# Nanobody changes against a plasmid stabilization protein

Target, a plasmid stabilization protein from Pseudomonadota: MRLLRIHAAAAEEAAEAAAWYEKERPGLGADFEHAVDAALDLLEQEVVPLTSMPGVAGARGVKRLMLRRFPYAVIVRERDTEIFVIAFAH

Starting nanobody, numbered sequentially like the target: QVQLQESGGGLVQPGGSLRLSCAASGRPFLLSRMGWFRQAPGKGREFVASISIDGSSTDYTDSVKGRFTISRDNAKNTMYLQMNNLKPEDTATYYCARGYGNRATRSAEKYHHWGQGTQVTVSS

The two are predicted to dock like this:
């Protein structure tokens, strides 16, 4: 397992998305949070291949993982001993 | 589901201090605004304090400003309320609350998970 860290801006993006989904339908915010948590588990366990971002970001080791059910990607930078979540992108 | 557990309440003399804790189960704490509310017997629930995800934004009801400090330790999934210079009117059951979104807010309907409460009694 690698140490998972979450950038404050990424946490805020996920929180605002969850708030938006909950406003659309009660309970949907919890569903979104579950999807995020499941994705973060996969990242910690190193059990799925990640897709490199295009262009300069990909050249700098930025990768992504799509959430289940929701049109969001978890954007990360990998290191030998840690994985750093830098964004939740729509 | 996220579960919230308050602790640290008790009986204290006027002018005393207490520190409340709210332990949250699981990682969703990191993605949530947090707040403290209180309810005195026969009264409605009132806002006390709120804190954003990274702790950079806080809000307090006027009657506790300068006496209470909200904080959070995201590594421990725990929120705190340091209560200094306590007064008899601070007597209430204190509830921690968690809401979707980042911004501190006084609106109770923006909090979606609630603890069971801890009693704070300030009496001579």
């Amino acid at each position: 397992m690698r140490l998972l860290r979450i950038h404050a801006a990424a946490a805020e993006e996920a929180a605002e998305a969850a708030a938006w989904y909950e406003k659309e339908r009660p309970g949907l915010g919890a569903d979104f949070e579950h999807a995020v948590d499941a994705a973060l588990d996969l990242l910690e366990q190193e059990v799925v291949p990640l897709t490199s971002m295009p262009g300069v970001a990909g050249a700098r080791g930025v990768k992504r993982l799509m959430l289940r059910r929701f049109p969001y990607a978890v954007i990360v930078r990998e290191r030998d001993t840690e994985i750093f979540v830098i964004a939740f992108a729509h | 589901q996220v579960q919230l557990q308050e602790s640290g309440g008790g009986l204290v003399q006027p002018g005393g201090s207490l520190r409340l804790s709210c332990a949250a189960s699981g990682r969703p704490f990191l993605l949530s605004r947090m707040g403290w509310f209180r309810q005195a017997p026969g009264k409605g629930r009132e806002f006390v304090a709120s804190i954003s995800i990274d702790g950079s934004s806080t809000d307090y009801t006027d009657s506790v400003k300068g006496r209470f400090t909200i904080s959070r330790d995201n590594a421990k999934n725990t929120m705190y309320l340091q209560m200094n210079n306590l007064k008899p009117e601070d007597t209430a059951t204190y509830y921690c609350a968690r809401g979707y979104g980042n911004r501190a807010t006084r609106s109770a309907e923006k909090y979606h998970h609630w603890g069971q409460g801890t009693q704070v009694t300030v009496s001579s």

All structures and binding effects here are computed predictions, not measurements.

## R27->N, D54->I, Y100->F

In the binder's CDR1, R27 forms salt bridges with target D37, D41 and E44. D54 (CDR2) sits near the like-charged target E12, and Y100 (CDR3) covers target A18, A19, E22, G29 and E33 while hydrogen bonding to A30's backbone.

These changes likely disfavor complex formation, so the starting design remains the baseline. The mutant has no reliable pose. Losing arginine's charge beside an acidic patch may contribute.

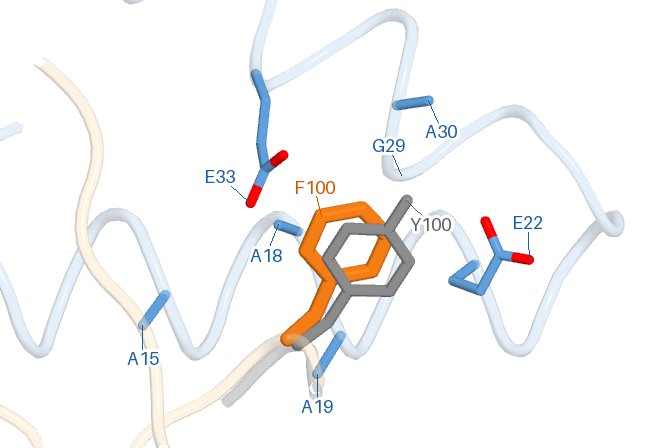
Y100->F overlaid on the earlier pose near target A18, E22 and A30, with the old side chain gray, the new one orange and target residues blue. These views use one predicted model apiece and draw its polar contacts as dashes; the discussion ignores those that don't recur across predictions.

## P28->A, L31->I, S52->N

In CDR1, P28 grazes target E33 and L31 rests on target A11 and A14. S52 (CDR2) makes no lasting contact.

Scoring this mutant suggests better binding, and it becomes the baseline. A28 packs against target E33, and I31 adds target A15 and V36, while N52 stays unengaged. Better nonpolar packing may outweigh R27's lost salt bridges to target D37 and D41.

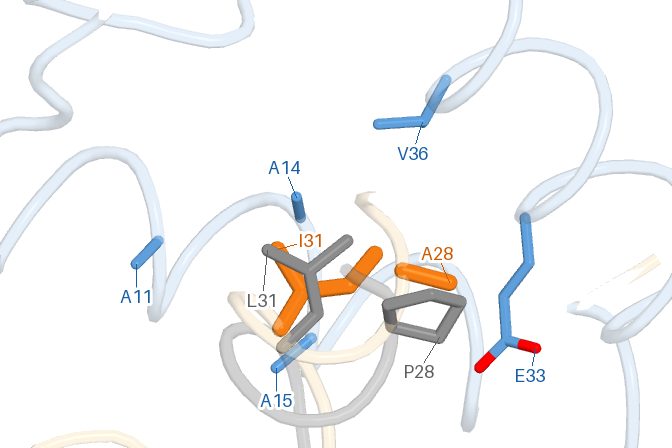
L31->I and P28->A with target A11, A14, A15, E33 and V36.

## A28->N, I31->F, Y100->W

Binder A28 touches target E33, I31 sits among target alanines and V36, and Y100 hydrogen bonds to target A30's backbone.

Predicted affinity goes down, so the baseline stays. F31 reaches target I6 and L40, W100 shifts its hydrogen bond to target E33, and R27 regains its salt bridges. These added contacts don't explain the decline.

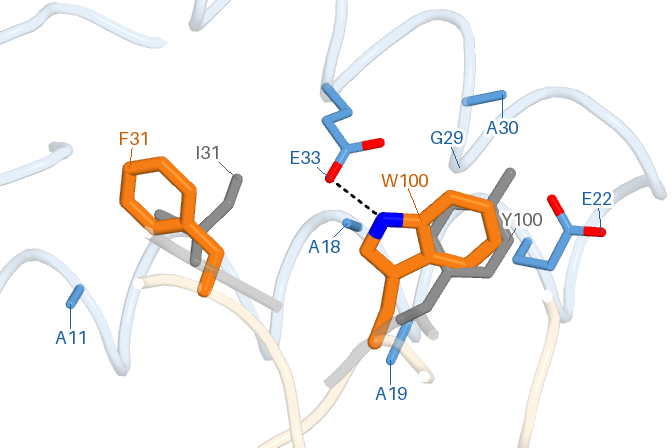
Y100->W and I31->F near target A11, A18, A30 and E33.

## L30->R

L30, in CDR1, lies against I6 on a target strand.

Once arginine is introduced, the modelled interaction weakens sharply and no dependable pose emerges. This lone change points directly to position 30, where a charged side chain probably suits the hydrophobic partner poorly.

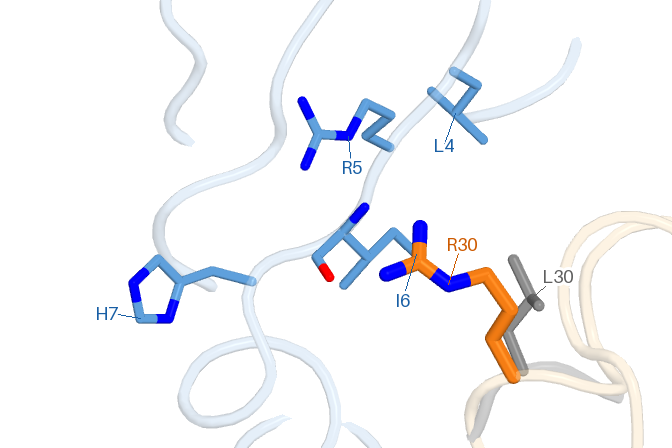
L30->R overlaid on the earlier pose beside target L4, R5 and I6.

## A28->N, G101->D, N102->L

Binder A28 contacts target E33. In CDR3, G101 skims target A15 and A19, and N102 brushes target E12 and A15.

Introduce these and you get a steep decline in predicted binding, with no settled pose. Aspartate may crowd the target helix while bringing negative charge to an already acidic surface.

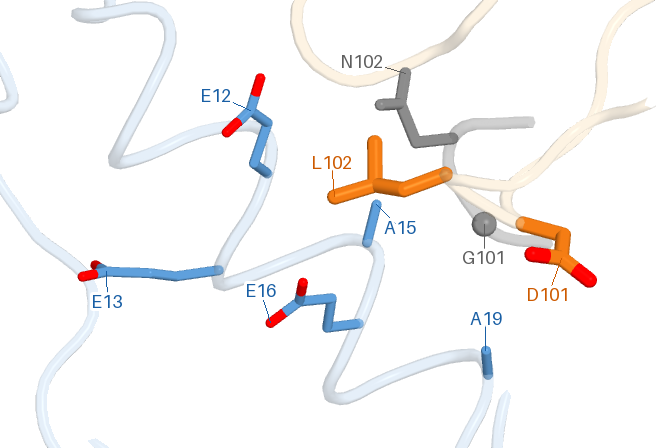
N102->L and G101->D near target E12, A15, E16 and A19.

## I31->L, R98->Y, Y100->H

Binder I31 and Y100 pack on the target helices, and R98 (CDR3) forms a salt bridge with target E33.

The combination likely disfavors complex formation strongly. Its placement is uncertain. Leucine was accommodated at 31 in the starting design, so suspicion falls more on the lost salt bridge or the histidine.

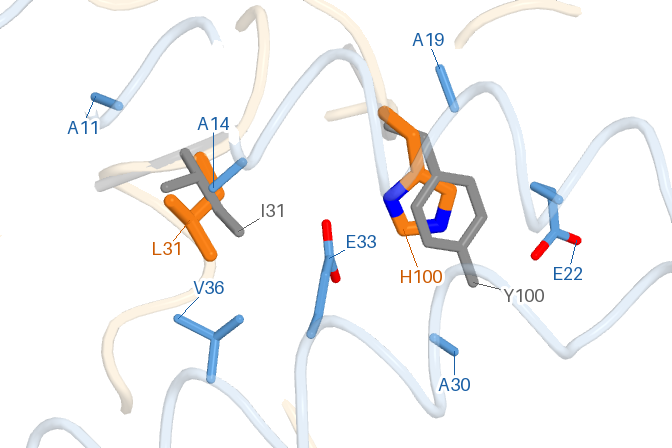
Y100->H and I31->L near target A14, E22, E33 and V36.

## I31->F, R98->F, G101->V

Binder I31 contacts target alanines and V36, R98 pairs with target E33, and G101 lies near target A15 and A19.

Scoring suggests much poorer binding, without a trustworthy pose. F31 docked in an earlier mutant, so removing the charge at 98 or filling the space at 101 seems more disruptive.

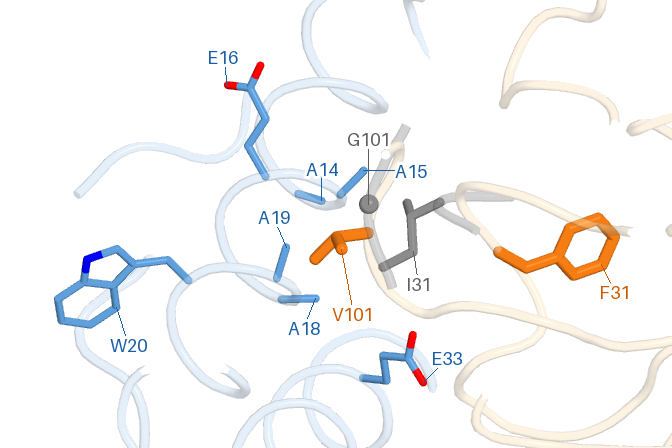
I31->F and G101->V overlaid on the earlier pose near target A14, A15 and A19.

## S32->V, Y100->N, G101->M

Binder S32 (CDR1) lightly touches target E33, Y100 covers the patch around target A18, and G101 skims target A15 and A19.

Predicted affinity drops a long way, and the docking is unresolved. Asparagine offers little nonpolar surface, and methionine may need more room than glycine leaves.

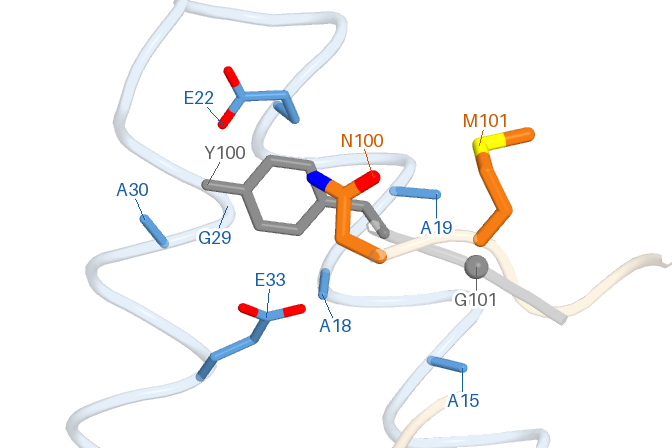
Y100->N and G101->M near target A15, A18, A19 and E33.

## G26->A, I53->L, Y100->N

G26 (CDR1) grazes target D37, I53 (CDR2) rests on target A11, E12 and A15, and Y100 spans target A18 and G29.

With these in place, the modelled interaction weakens greatly and lacks a credible pose. Asparagine at 100 recurs, hinting that a small polar group is a poor match there.

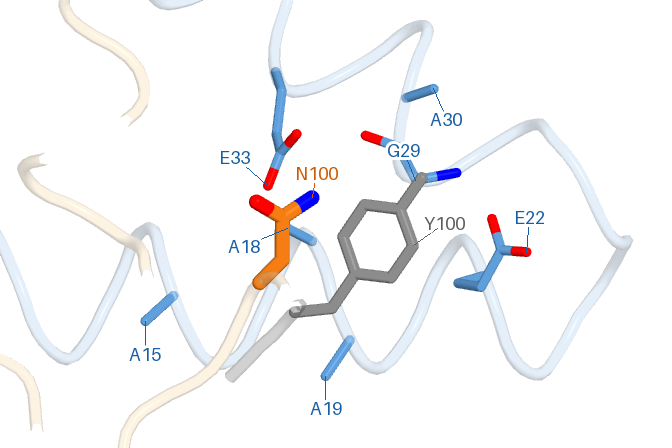
Y100->N overlaid on the earlier pose near target A18, G29 and A30.

## I53->V, R98->K, Y100->V

Binder I53 touches target A11, E12 and A15, R98 pairs with target E33, and Y100 packs broadly while bonding to target A30's backbone.

Make these changes and predicted binding improves, giving a new baseline. V53 keeps target A11 and E12, K98 preserves the salt bridge, and V100 covers a smaller patch at target A18, G29 and E33. Binder S32 now hydrogen bonds to target E33, and D54 meets target A8.

Smaller side chains may let the loops settle closer, though no single change can be credited. Tyrosine's ring and hydroxyl appear dispensable.

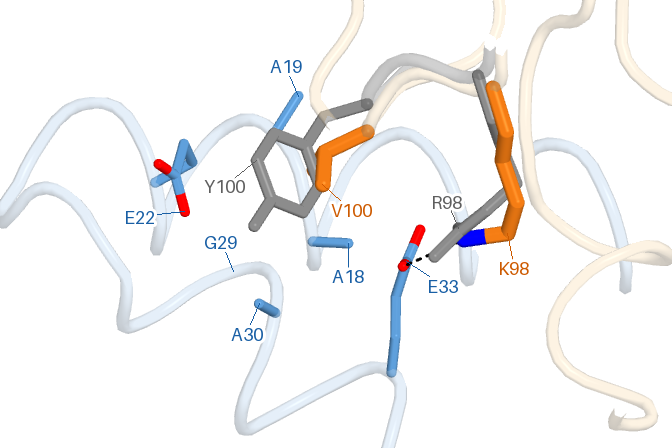
Y100->V and R98->K with target A18, G29 and E33.

## G26->N, D54->Y, G101->L

Binder G26 brushes target D37, D54 touches target A8 near E12, and G101 skims target A15 and A19.

This set likely disfavors complex formation heavily, and no convincing pose appears. Tyrosine removes a like charge but adds bulk, and leucine at 101 may collide with the helix.

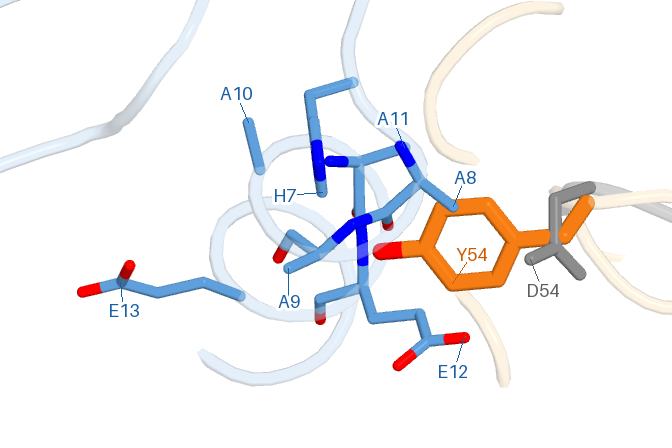
D54->Y overlaid on the earlier pose near target A8, A11 and E12.

## R27->G, V53->P, G99->W

Binder R27 contacts target D37 and L40 and forms a salt bridge with E44. V53 sits on target A11 and E12, and G99 (CDR3) grazes target E33.

Scoring points to far poorer binding, with the pose undetermined. Glycine gives up the salt bridge, proline could distort CDR2, and tryptophan may not fit.

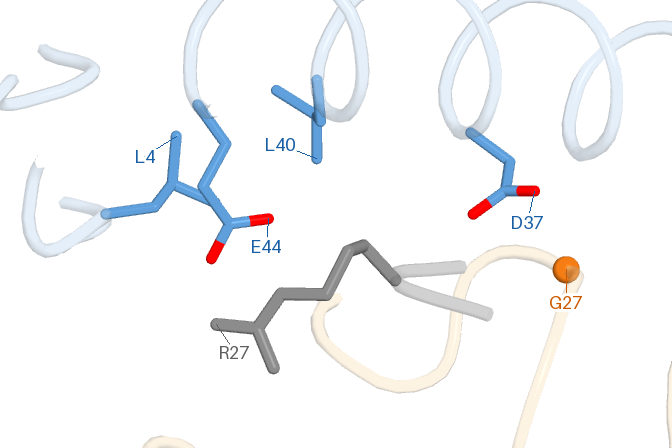
R27->G overlaid on the earlier pose near target D37, L40 and E44.

## G26->E, S32->G, H112->Y

Binder G26 lies near target D37, S32 hydrogen bonds to target E33, and H112 (CDR3) just reaches target E22.

Computed affinity falls, and the baseline holds. The binder docks differently, with Y112 on target I6 and A11 and E26 near target K23. Losing serine's hydrogen bond and placing an acid beside target D37 may undermine the earlier arrangement.

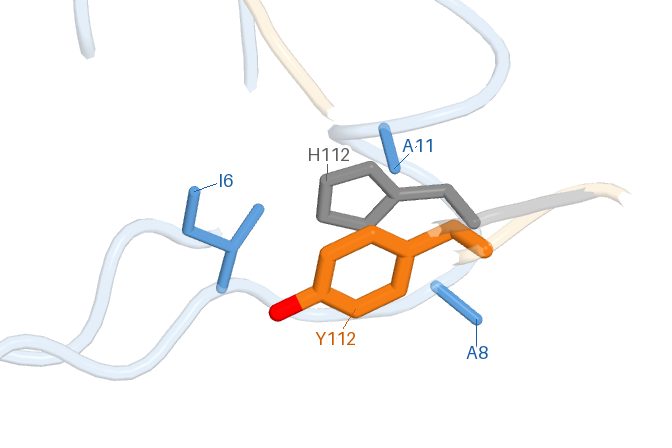
H112->Y with target I6, A8 and A11, the old binder overlaid on the new pose.

## G26->T

Binder G26 makes only glancing contact with target D37.

Once threonine is introduced, the predicted interaction strengthens, and this mutant becomes the baseline. T26 hydrogen bonds to target D37, while binder A28 loses its backbone bond to that residue. A short hydroxyl-bearing side chain seems a good partner for the carboxylate.

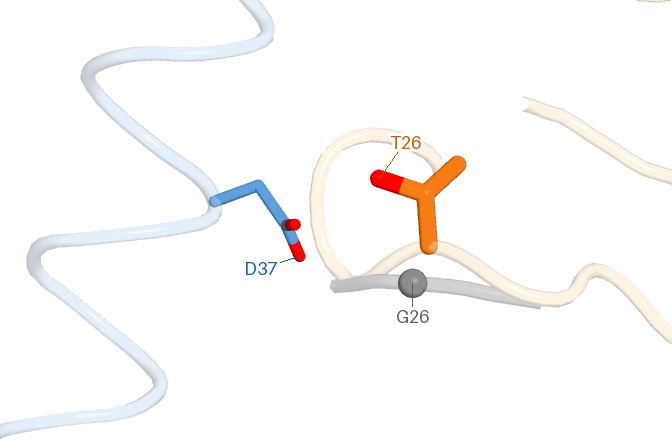
G26->T beside target D37.

## T26->G, L30->S, R103->G

Binder T26 bonds to target D37, L30 rests on target I6, and R103 (CDR3) has no persistent contact.

Introduce these and expected binding declines sharply, leaving no reliable pose. G26 docked well before, so the lost leucine packing or a more flexible CDR3 probably adds to the cost.

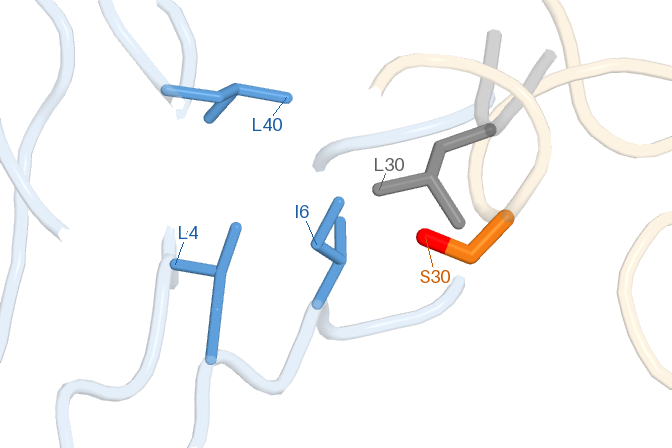
L30->S near target L4, I6 and L40.

## T26->K, S32->I, D54->T

Binder T26 and S32 hydrogen bond to target D37 and E33, respectively, and D54 touches target A8 near E12.

These changes likely disfavor complex formation by a wide margin. K26 and I32 merely pack against those acids, and T54 contacts target A8 and E12. Losing both hydrogen bonds plausibly outweighs any relief of charge repulsion.

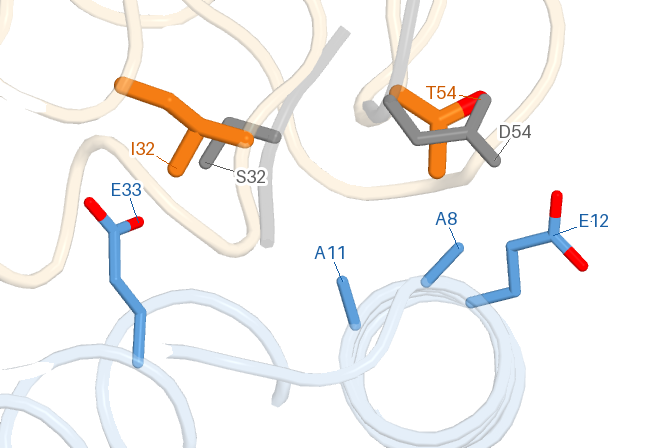
D54->T and S32->I with target A8, E12 and E33.

## L30->Y, S32->I, G99->Y

Binder L30 packs against target I6, while S32 bonds to target E33 and G99 brushes it.

Scoring suggests much weaker binding. Y30 keeps target I6 and bonds to L4's backbone, but I32 cannot replace serine's hydrogen bond, Y99 finds no stable partner, and V100 leaves target G29. The larger side chains may unsettle the fit.

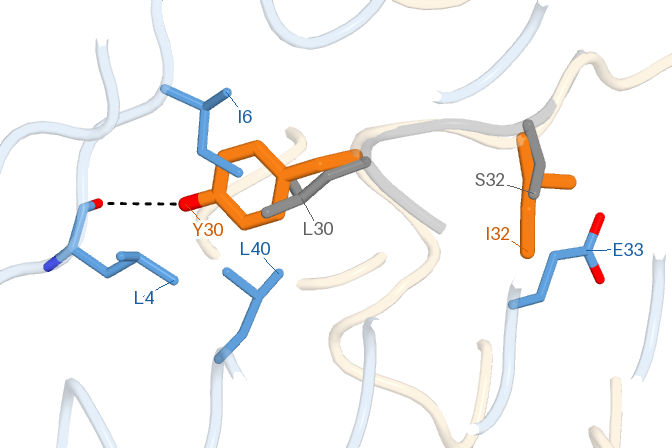
L30->Y and S32->I with target L4, I6 and E33.

## What this target wants

The best design carries G26->T, P28->A, L31->I, S52->N, I53->V, R98->K and Y100->V. It is predicted to bind far better than the start, with a confidently modelled interface.

Final sequence: QVQLQESGGGLVQPGGSLRLSCAASTRAFLISRMGWFRQAPGKGREFVASINVDGSSTDYTDSVKGRFTISRDNAKNTMYLQMNNLKPEDTATYYCAKGVGNRATRSAEKYHHWGQGTQVTVSS

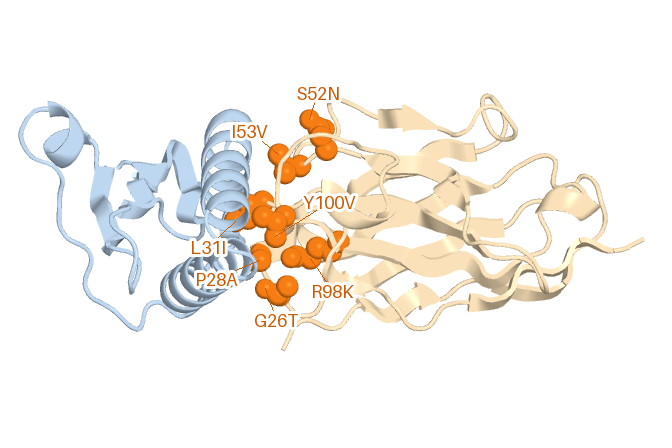
The final complex, with the target pale blue, the binder pale orange and changed side chains as orange spheres.

The predictions favor polar partners for the target's acids: threonine at binder position 26 for D37, arginine at 27 for E44, and serine at 32 plus a positive charge at 98 for E33.

Elsewhere they favor modest aliphatic side chains: binder A28 against target E33, L30 on target I6, I31 on target A14 and V36, V53 on target A11, and V100 on target A18 and G29.

They argue against arginine at binder position 30, replacing glycine at 99 or 101, losing the hydroxyl at 32, and aromatics at 31 or 98. Only L30->R and G26->T were tested alone, so the other preferences are inferred from combinations.